The target is a flavodoxin family protein from an uncultured Veillonella species.

Target sequence: MSTIILYSSLTGNTKSVAEAMASVMPEGTPCVPVKEAPANLGDYDTVFLGFWVDRGTANKEATKLIETLTNKHIVFFATLGMYADSDHARESIEKASALLPNKESL

Starting nanobody, numbered sequentially along the chain: EVQLVESGGGLVQPGGSLRLSCAASGYASLIIVRGWYRQAPGKGREFVAAIIMAGIEIYADSVKGRFTISRDNSKNTVYLQMNSLRAEDTAVYYCAANFLNSGGARYWGQGTQVTVSS

Predicted complex (target, then binder):
Amino acid sequence: MSTIILYSSLTGNTKSVAEAMASVMPEGTPCVPVKEAPANLGDYDTVFLGFWVDRGTANKEATKLIETLTNKHIVFFATLGMYADSDHARESIEKASALLPNKESL
Amino acid sequence: EVQLVESGGGLVQPGGSLRLSCAASGYASLIIVRGWYRQAPGKGREFVAAIIMAGIEIYADSVKGRFTISRDNSKNTVYLQMNSLRAEDTAVYYCAANFLNSGGARYWGQGTQVTVSS
Repeated sequence: MSTIILYSSLTGNTKSVAEAMASVMPEGTPCVPVKEAPANLGDYDTVFLGFWVDRGTANKEATKLIETLTNKHIVFFATLGMYADSDHARESIEKASALLPNKESL
Repeated sequence: EVQLVESGGGLVQPGGSLRLSCAASGYASLIIVRGWYRQAPGKGREFVAAIIMAGIEIYADSVKGRFTISRDNSKNTVYLQMNSLRAEDTAVYYCAANFLNSGGARYWGQGTQVTVSS
């Protein structure tokens, strides 16, 4: 199962979360900023996408990507200030999920 | 101060089971990843299992189907249920956790010995 980790980070917190997750993934799992997403992004089975919460929703850069993601499995993670757990960002993750072209990716 | 305390190691016969526990003190809301690593005599430390955001579980191929990672957030504790143990599972098992307030730095417990022998 091929996996890629993407992150959109303002202060480095989302990047730190993404890198910690990558450290326990199979060797060679890409972990890159959204701006550096590879051309073959659509070939991955699973995409982890991390964003920071901007006024109750995913930040703008992440939102633009989410609207185009059609991979088999998409898993969101979010940071809200110093909180790394997704419970504090639950509403923002729900809003991001609603932007997906195919809800079955969840 | 962050502390990780493992327990549950011991001596068990092949085919047996053990359950390891790792209690974390301190900043539970800042924990990004929790996992288990092991180190057998004469070998490097190897990944066993981890639980990441959204409760997703990651396993090394050598333990998939035999080991199960789980967590109890109310106790700030992660568990490793080890079933169908084999001699090659003999190792010191280390709990590890990554914390956001340290830039995602990984911290380690002291280790607990698991010995699988007849």

All structures and binding changes described here are computed predictions for each variant, not measurements.

## Design 1: positions 30, 55 and 104

The binder carrying Leu30Arg, Gly55Arg and Gly104Thr is predicted to outperform the starting sequence in binding the target. In CDR2, Gly55 has no steady contact, whereas Arg55 hydrogen bonds to the backbone of Phe76 in a target strand. Position 30 only grazes target Met82 before and after, and position 104 gives up a faint contact with target Ser16. Elsewhere, binder Arg106 adds a hydrogen bond to the backbone of target Ser23, while binder Val33 leaves target Val24.

The bond from Arg55 is a plausible source of the gain, although no change is tested alone. All three carry forward into the parent sequence, the best design so far, on which further changes are made.

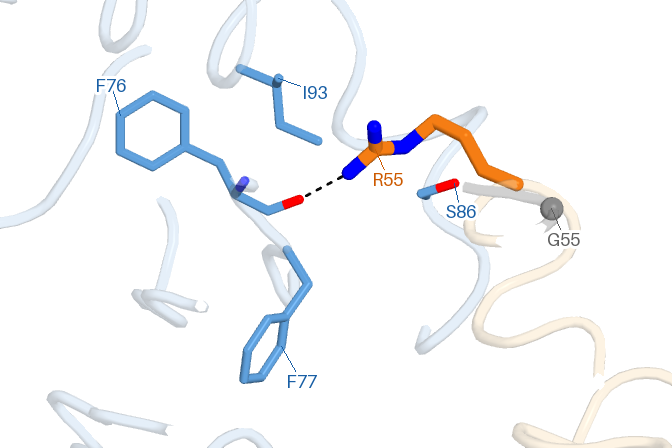
Gly55Arg near target Phe76, Phe77, Ser86 and Ile93, with the old residue in gray, the new in orange and the target's residues in blue. The close-ups each come from a single predicted structure, whose polar contacts are dashed; the text counts only contacts that most of the models share.

## Design 2: positions 52, 56 and 100

Predicted affinity after Ile52Thr, Ile56Leu and Leu100Thr stands far below that of the parent sequence. In the parent, Ile52 and Ile56 of CDR2 rest on target Met21 and Val75 respectively, and Leu100 of CDR3 lies against target Asn13 and Ala84. The variant cannot be placed reliably on the target, so its contacts are unknown. Both threonines shorten a nonpolar side chain and add a hydroxyl, which may weaken packing.

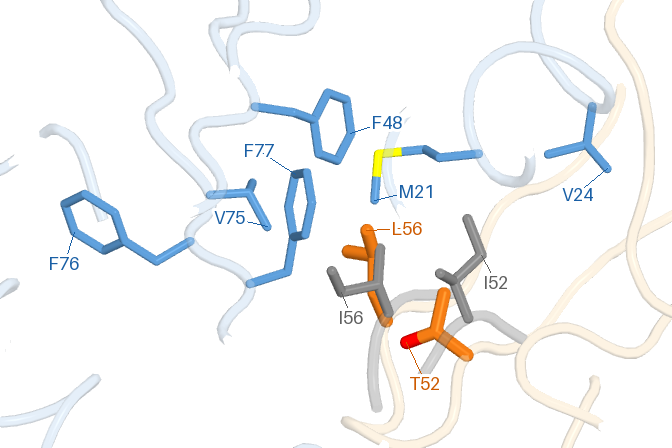
Ile56Leu and Ile52Thr, laid onto the parent's pose, near target Met21, Val24, Phe48 and Val75.

## Design 3: position 56

Once Ile56Leu is made alone, the modelled interaction with the target is undermined. Both residues touch target Val75, so the contacts do not explain the loss. Leucine has the same volume as isoleucine but branches one carbon farther from the backbone, which suggests that shape matters against this strand. The loss is smaller than in design 2, implicating at least one of the threonines there as well.

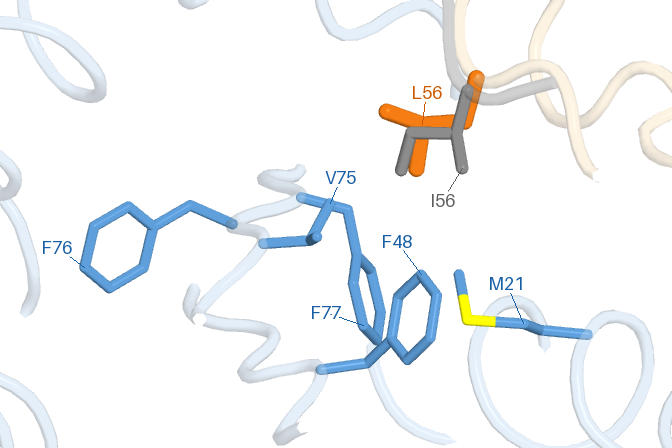
Ile56Leu among target Met21, Phe48, Val75, Phe76 and Phe77.

## Design 4: positions 56, 99 and 100

With Ile56Met, Phe99Leu and Leu100Phe in place, the target is predicted to be engaged far worse than by the parent sequence. Met56 keeps target Val75 and also reaches Met21 and Phe48. Phe100 keeps target Asn13 but trades Ala84 for Met82, and Leu99 loses the light touch of Phe99 on target Ser16. Meanwhile, binder Arg55 no longer bonds to target Phe76. The longer side chain next door may displace it, though any of the changes could contribute. Touching more of the target does not guarantee a better fit.

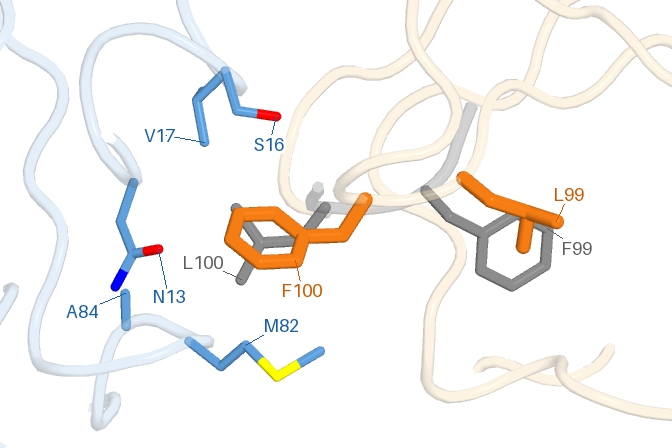
Leu100Phe and Phe99Leu near target Asn13, Ser16, Val17, Met82 and Ala84.

## Design 5: positions 56, 100 and 101

Ile56Leu, Leu100His and Asn101Leu render the binder far less potent in predicted binding. No dependable pose emerges. Leu56 already carries a cost, and His100 puts a polar ring where leucine meets target Asn13 and Ala84. The parent's Asn101 bonds to target Ser16 through its backbone, which leucine could also do in principle, so any harm at that position may involve the shape of the loop.

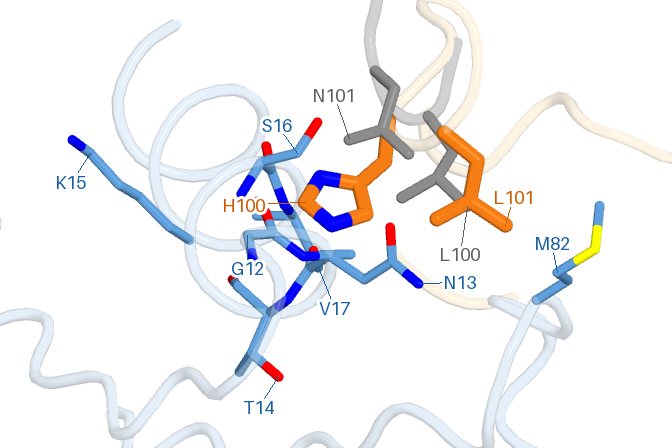
Leu100His and Asn101Leu, laid onto the parent's pose, near target Asn13, Ser16, Val17 and Met82.

## Design 6: positions 32, 33 and 101

The combination of Ile32Trp, Val33Tyr and Asn101Tyr is computed to be strongly unfavorable for binding. In the parent sequence, Ile32 of CDR1 sits on Val17 and Ala20 of a target helix, and Val33 also sits on Ala20. A target alanine lets the binder approach closely, probably leaving little room for large rings. The variant has no reliable placement, however, so crowding remains an inference, and the change beside target Ser16 at binder position 101 may also matter.

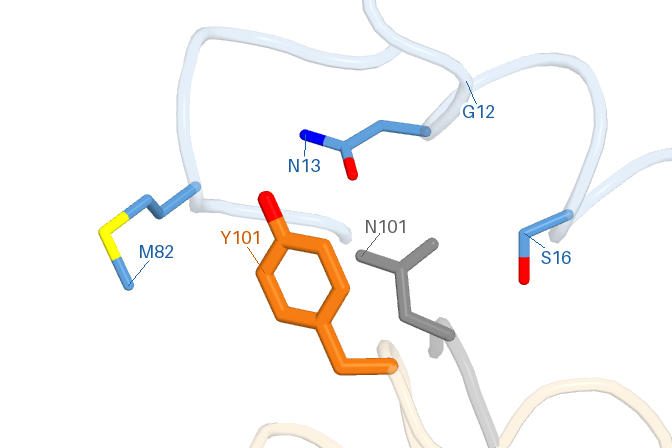
Asn101Tyr, laid onto the parent's pose, near target Gly12, Asn13, Ser16 and Met82.

## Design 7: positions 58, 99 and 101

The binder carrying Ile58Lys, Phe99Trp and Asn101Ile is predicted to underperform the parent sequence by a wide margin. Again the pose is uncertain. Ile58 of CDR2 normally covers target Met25 and Phe48, a nonpolar surface poorly suited to a charged lysine. The other changes enlarge a ring that only brushes target Ser16 and replace the residue whose backbone bonds to it. Their separate effects are unknown.

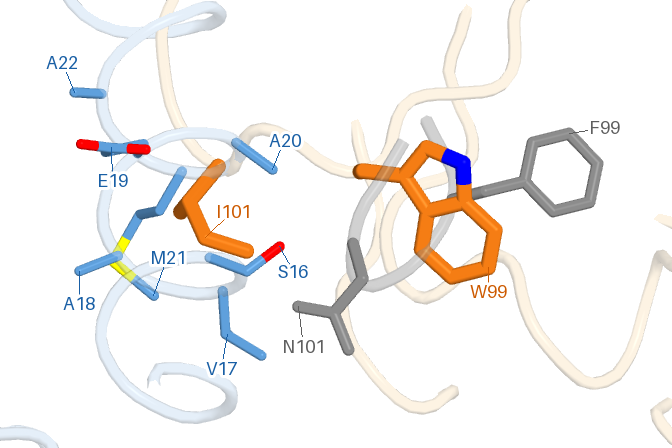
Asn101Ile and Phe99Trp, laid onto the parent's pose, near target Ser16, Val17, Glu19 and Ala20.

## Design 8: positions 30, 53 and 106

Computed affinity after Arg30Ser, Met53Leu and Arg106Val falls far below that of the parent sequence. Arg106 in CDR3 hydrogen bonds to both the side chain and backbone of target Ser23, whereas Val106 has no polar group to offer and scarcely reaches it. Leu53 in CDR2 retains target Val17 and Ala84 but loses Asp85 and Ser86, including a backbone hydrogen bond to the latter. Ser30 drops a marginal contact with target Met82.

Binder Val33 and Tyr37 gain contacts around target Val24 as binder Ala50 loses its own. These shifts apparently cannot offset the lost hydrogen bonds.

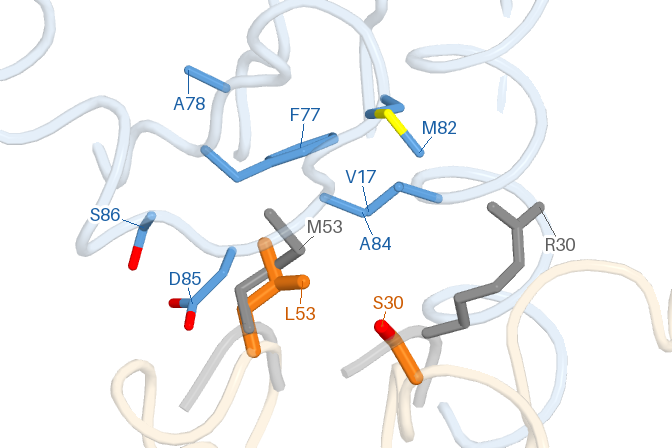
Met53Leu and Arg30Ser near target Val17, Met82, Ala84, Asp85 and Ser86.

## Design 9: position 52

Once Ile52Thr is made alone, the predicted interaction is severely undermined, and the binder has no trustworthy pose. Ile52 lies against target Met21. Threonine keeps the branch near the backbone, but it is smaller, and its hydroxyl would probably lose water without finding a good partner on this nonpolar surface. This change is enough by itself to reproduce the kind of loss seen in design 2.

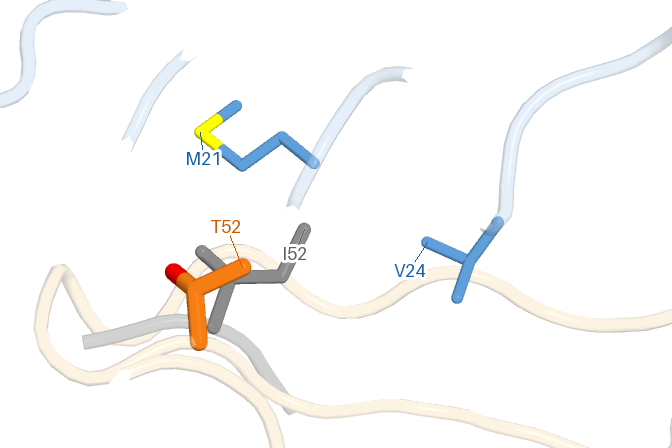
Ile52Thr beside target Met21 and Val24.

## Design 10: position 103

With Gly103Pro in place, the target is engaged better in the model than by the parent sequence. Gly103 in CDR3 makes no lasting contact, while the proline ring settles against Ser16 and Ala20 on the target helix. Proline also restricts the backbone, which may reduce the cost of ordering the loop on binding. The gain belongs to this single change, and the design becomes the parent sequence.

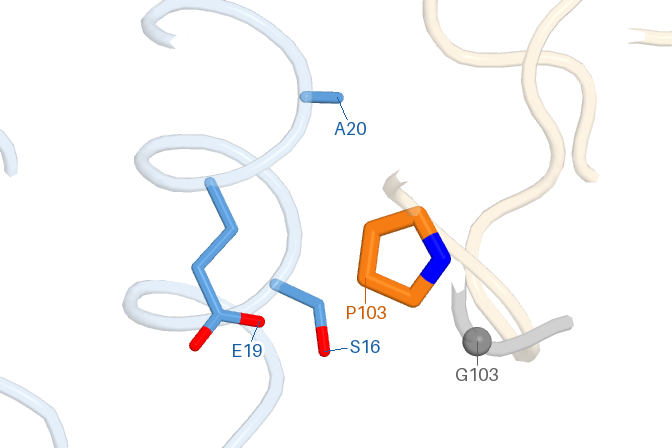
Gly103Pro near target Ser16, Glu19 and Ala20, with the glycine-bearing binder laid onto this design's pose.

## Design 11: positions 33, 53 and 98

Val33Ala, Met53Leu and Asn98Thr are predicted to render the binder much less potent at binding the target. Val33 sits against target Ala20, but the smaller Ala33 only skims Ala20 and Val24. Leu53 exchanges target Asp85 for Phe77. In CDR3, Thr98 contacts target Ala20 and hydrogen bonds to Ser23, both of which Asn98 merely grazes.

Binder Ile56 gains target Phe48, but binder Arg106 loses its bond to the Ser23 side chain and binder Leu100 leaves target Asn13. Thr98 may therefore be taking over a partner instead of adding one, while Ala33 loosens the packing.

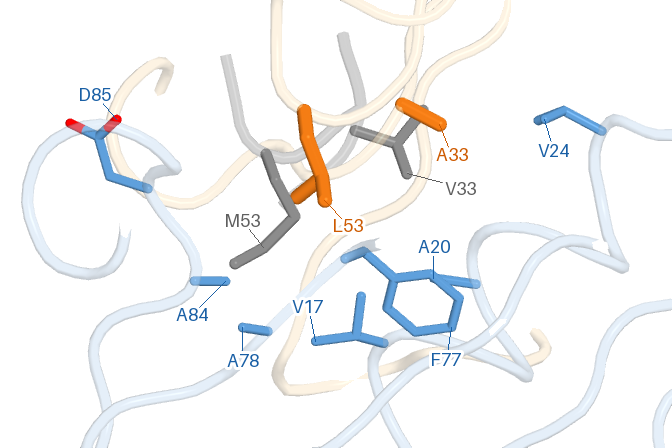
Met53Leu and Val33Ala near target Val17, Ala20, Val24, Phe77 and Ala84.

## Design 12: positions 30, 53 and 104

Together, Arg30Ser, Met53Leu and Thr104Ser are unfavorable for modelled binding relative to the parent sequence. Thr104 now rests on target Glu19, and serine, lacking its methyl group, hardly does. Ser30 again loses target Met82, and Leu53 swaps target Asp85 for Ser86. Design 8 shares two of these changes and suffers more, which is consistent with an important role for Arg106, although the two designs have different parents.

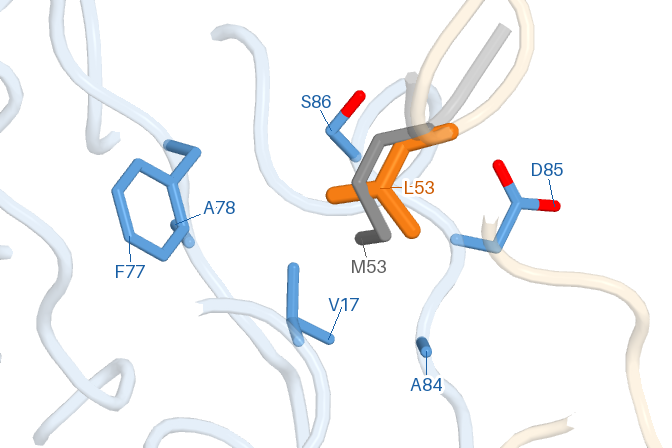
Met53Leu among target Val17, Phe77, Ala84, Asp85 and Ser86.

## Design 13: positions 33, 53 and 99

The binder carrying Val33Leu, Met53Leu and Phe99Tyr is predicted to outperform the parent sequence. Leu33 keeps target Ala20 with a somewhat larger side chain, and Leu53 holds target Val17 and Ala84 while exchanging Asp85 for the nonpolar Phe77. Neither residue at position 99 makes a steady contact. Binder Leu100 gains a backbone hydrogen bond to target Ser16, and binder Ile58 moves from target Phe48 to Val24.

Leu53 also appears in three weaker designs, so its value is either small or dependent on its companions. Fuller packing at position 33 would fit the contrast with design 11, but is not isolated. All three changes enter the parent sequence.

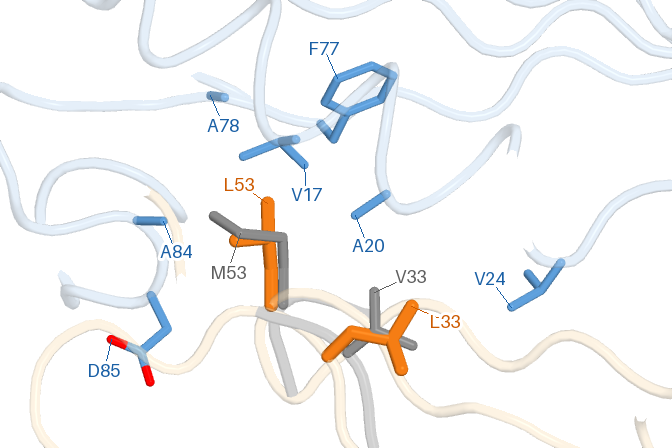
Met53Leu and Val33Leu near target Val17, Ala20, Val24, Phe77 and Ala84.

## Design 14: positions 30, 55 and 103

Expected affinity after Arg30Gln, Arg55Leu and Pro103Asn stands below that of the parent sequence. Gln30 gains packing and a backbone hydrogen bond with target Tyr83. Leu55, however, cannot replace the arginine's bond to target Phe76, and Asn103 abandons the proline's contacts with target Ser16, Glu19 and Ala20. Binder Leu100 and Arg106 also lose backbone-mediated bonds, and binder Thr104 leaves target Glu19. These wider losses suggest that proline helps seat the whole CDR3 loop.

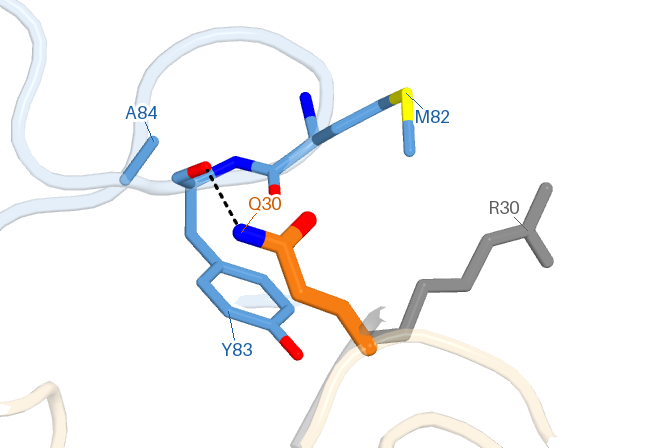
Arg30Gln beside target Met82, Tyr83 and Ala84.

## Design 15: positions 30, 56 and 103

Once Arg30Trp, Ile56Met and Pro103His are made, the computed interaction is greatly weakened. Trp30 spreads over target Met82 and Tyr83. Met56 keeps target Met21 and gains Phe48, but gives up Val75 and Phe77. His103 loses hold of the helix, and binder Leu100 and Thr104 again lose their links to target Ser16 and Glu19. Binder Ile58 also leaves target Met25. New packing at binder positions 30, 33, 98 and 100 does not appear to compensate.

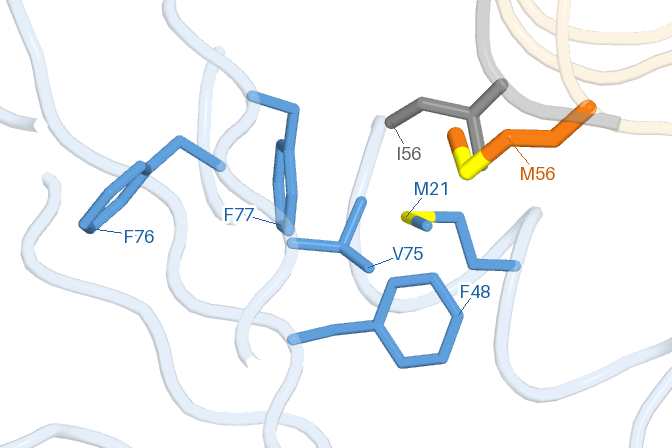
Ile56Met among target Met21, Phe48, Val75, Phe76 and Phe77.

## Design 16: positions 52, 56 and 100

With Ile52Val, Ile56Thr and Leu100Phe in place, the target is predicted to be engaged less well than by the parent sequence. Thr56 touches target Phe48 in place of Met21, Val75 and Phe77, and binder Arg55 loses its bond to target Phe76. Phe100 keeps target Asn13 and adds Val17 but loses the bond to Ser16, while binder Pro103 slips off target Glu19 and Ala20.

Val52 still meets target Met21. Valine and threonine are similar in size, so the contrast with design 9 points to the hydroxyl as the main problem there, although the surrounding sequences differ.

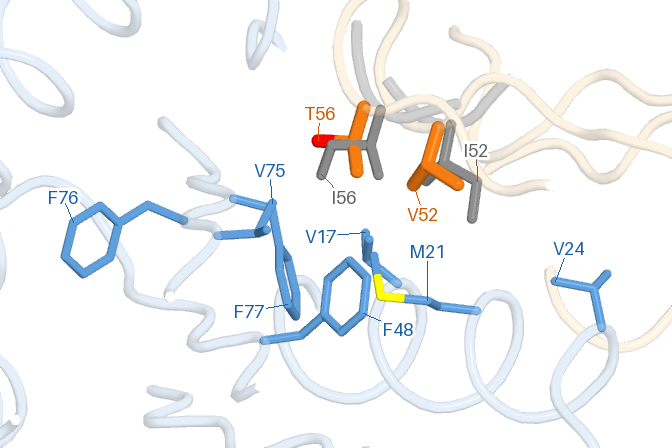
Ile56Thr and Ile52Val near target Met21, Val24, Phe48, Val75 and Phe77.

## What the predictions favor

The best design overall is design 13, which is predicted to bind far better than the starting sequence, with a confidently modelled interface. It carries Leu30Arg, Val33Leu, Met53Leu, Gly55Arg, Phe99Tyr, Gly103Pro and Gly104Thr.

Final sequence: EVQLVESGGGLVQPGGSLRLSCAASGYASRIILRGWYRQAPGKGREFVAAIILARIEIYADSVKGRFTISRDNSKNTVYLQMNSLRAEDTAVYYCAANYLNSPTARYWGQGTQVTVSS

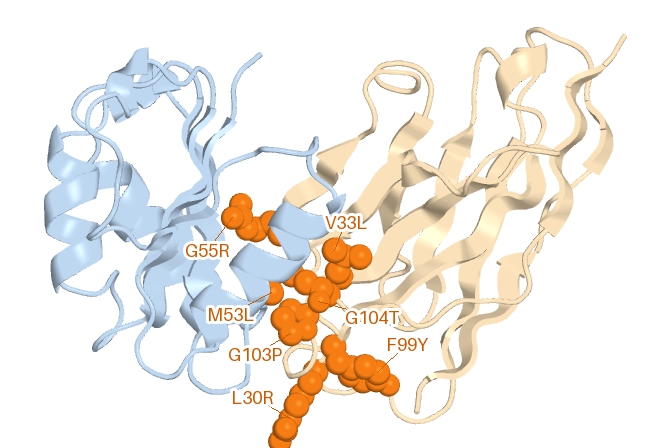
The final complex, with the target in pale blue, the binder in pale orange and the side chains that differ from the start as orange spheres.

The predictions favor medium-sized aliphatic side chains across the target's helix and adjoining strands. Binder Ile32 and Leu33 cover target Ala20, Ile52 meets Met21, Leu53 spans Val17, Phe77 and Ala84, and Ile56 fits against Met21, Val75 and Phe77. Binder Ile58 and framework Phe47 cover target Val24. Single changes support isoleucine over threonine at position 52 and over leucine at position 56.

In CDR3, the predictions favor proline at position 103 against the helix, flanked by Leu100 at target Asn13 and Ser16 and Thr104 at target Glu19. Arginines at binder positions 55 and 106 supply hydrogen bonds to target Phe76 and Ser23, though neither is tested alone.

The changes to avoid, mostly on the evidence of combinations, are polar or charged residues at binder positions 52, 56, 58 and 100, large rings at 32, 33 and 100, and replacement of Asn101 or Pro103. Extra contacts from position 30 or from a methionine at 56 bring no predicted gain in designs that also give up established packing or hydrogen bonds.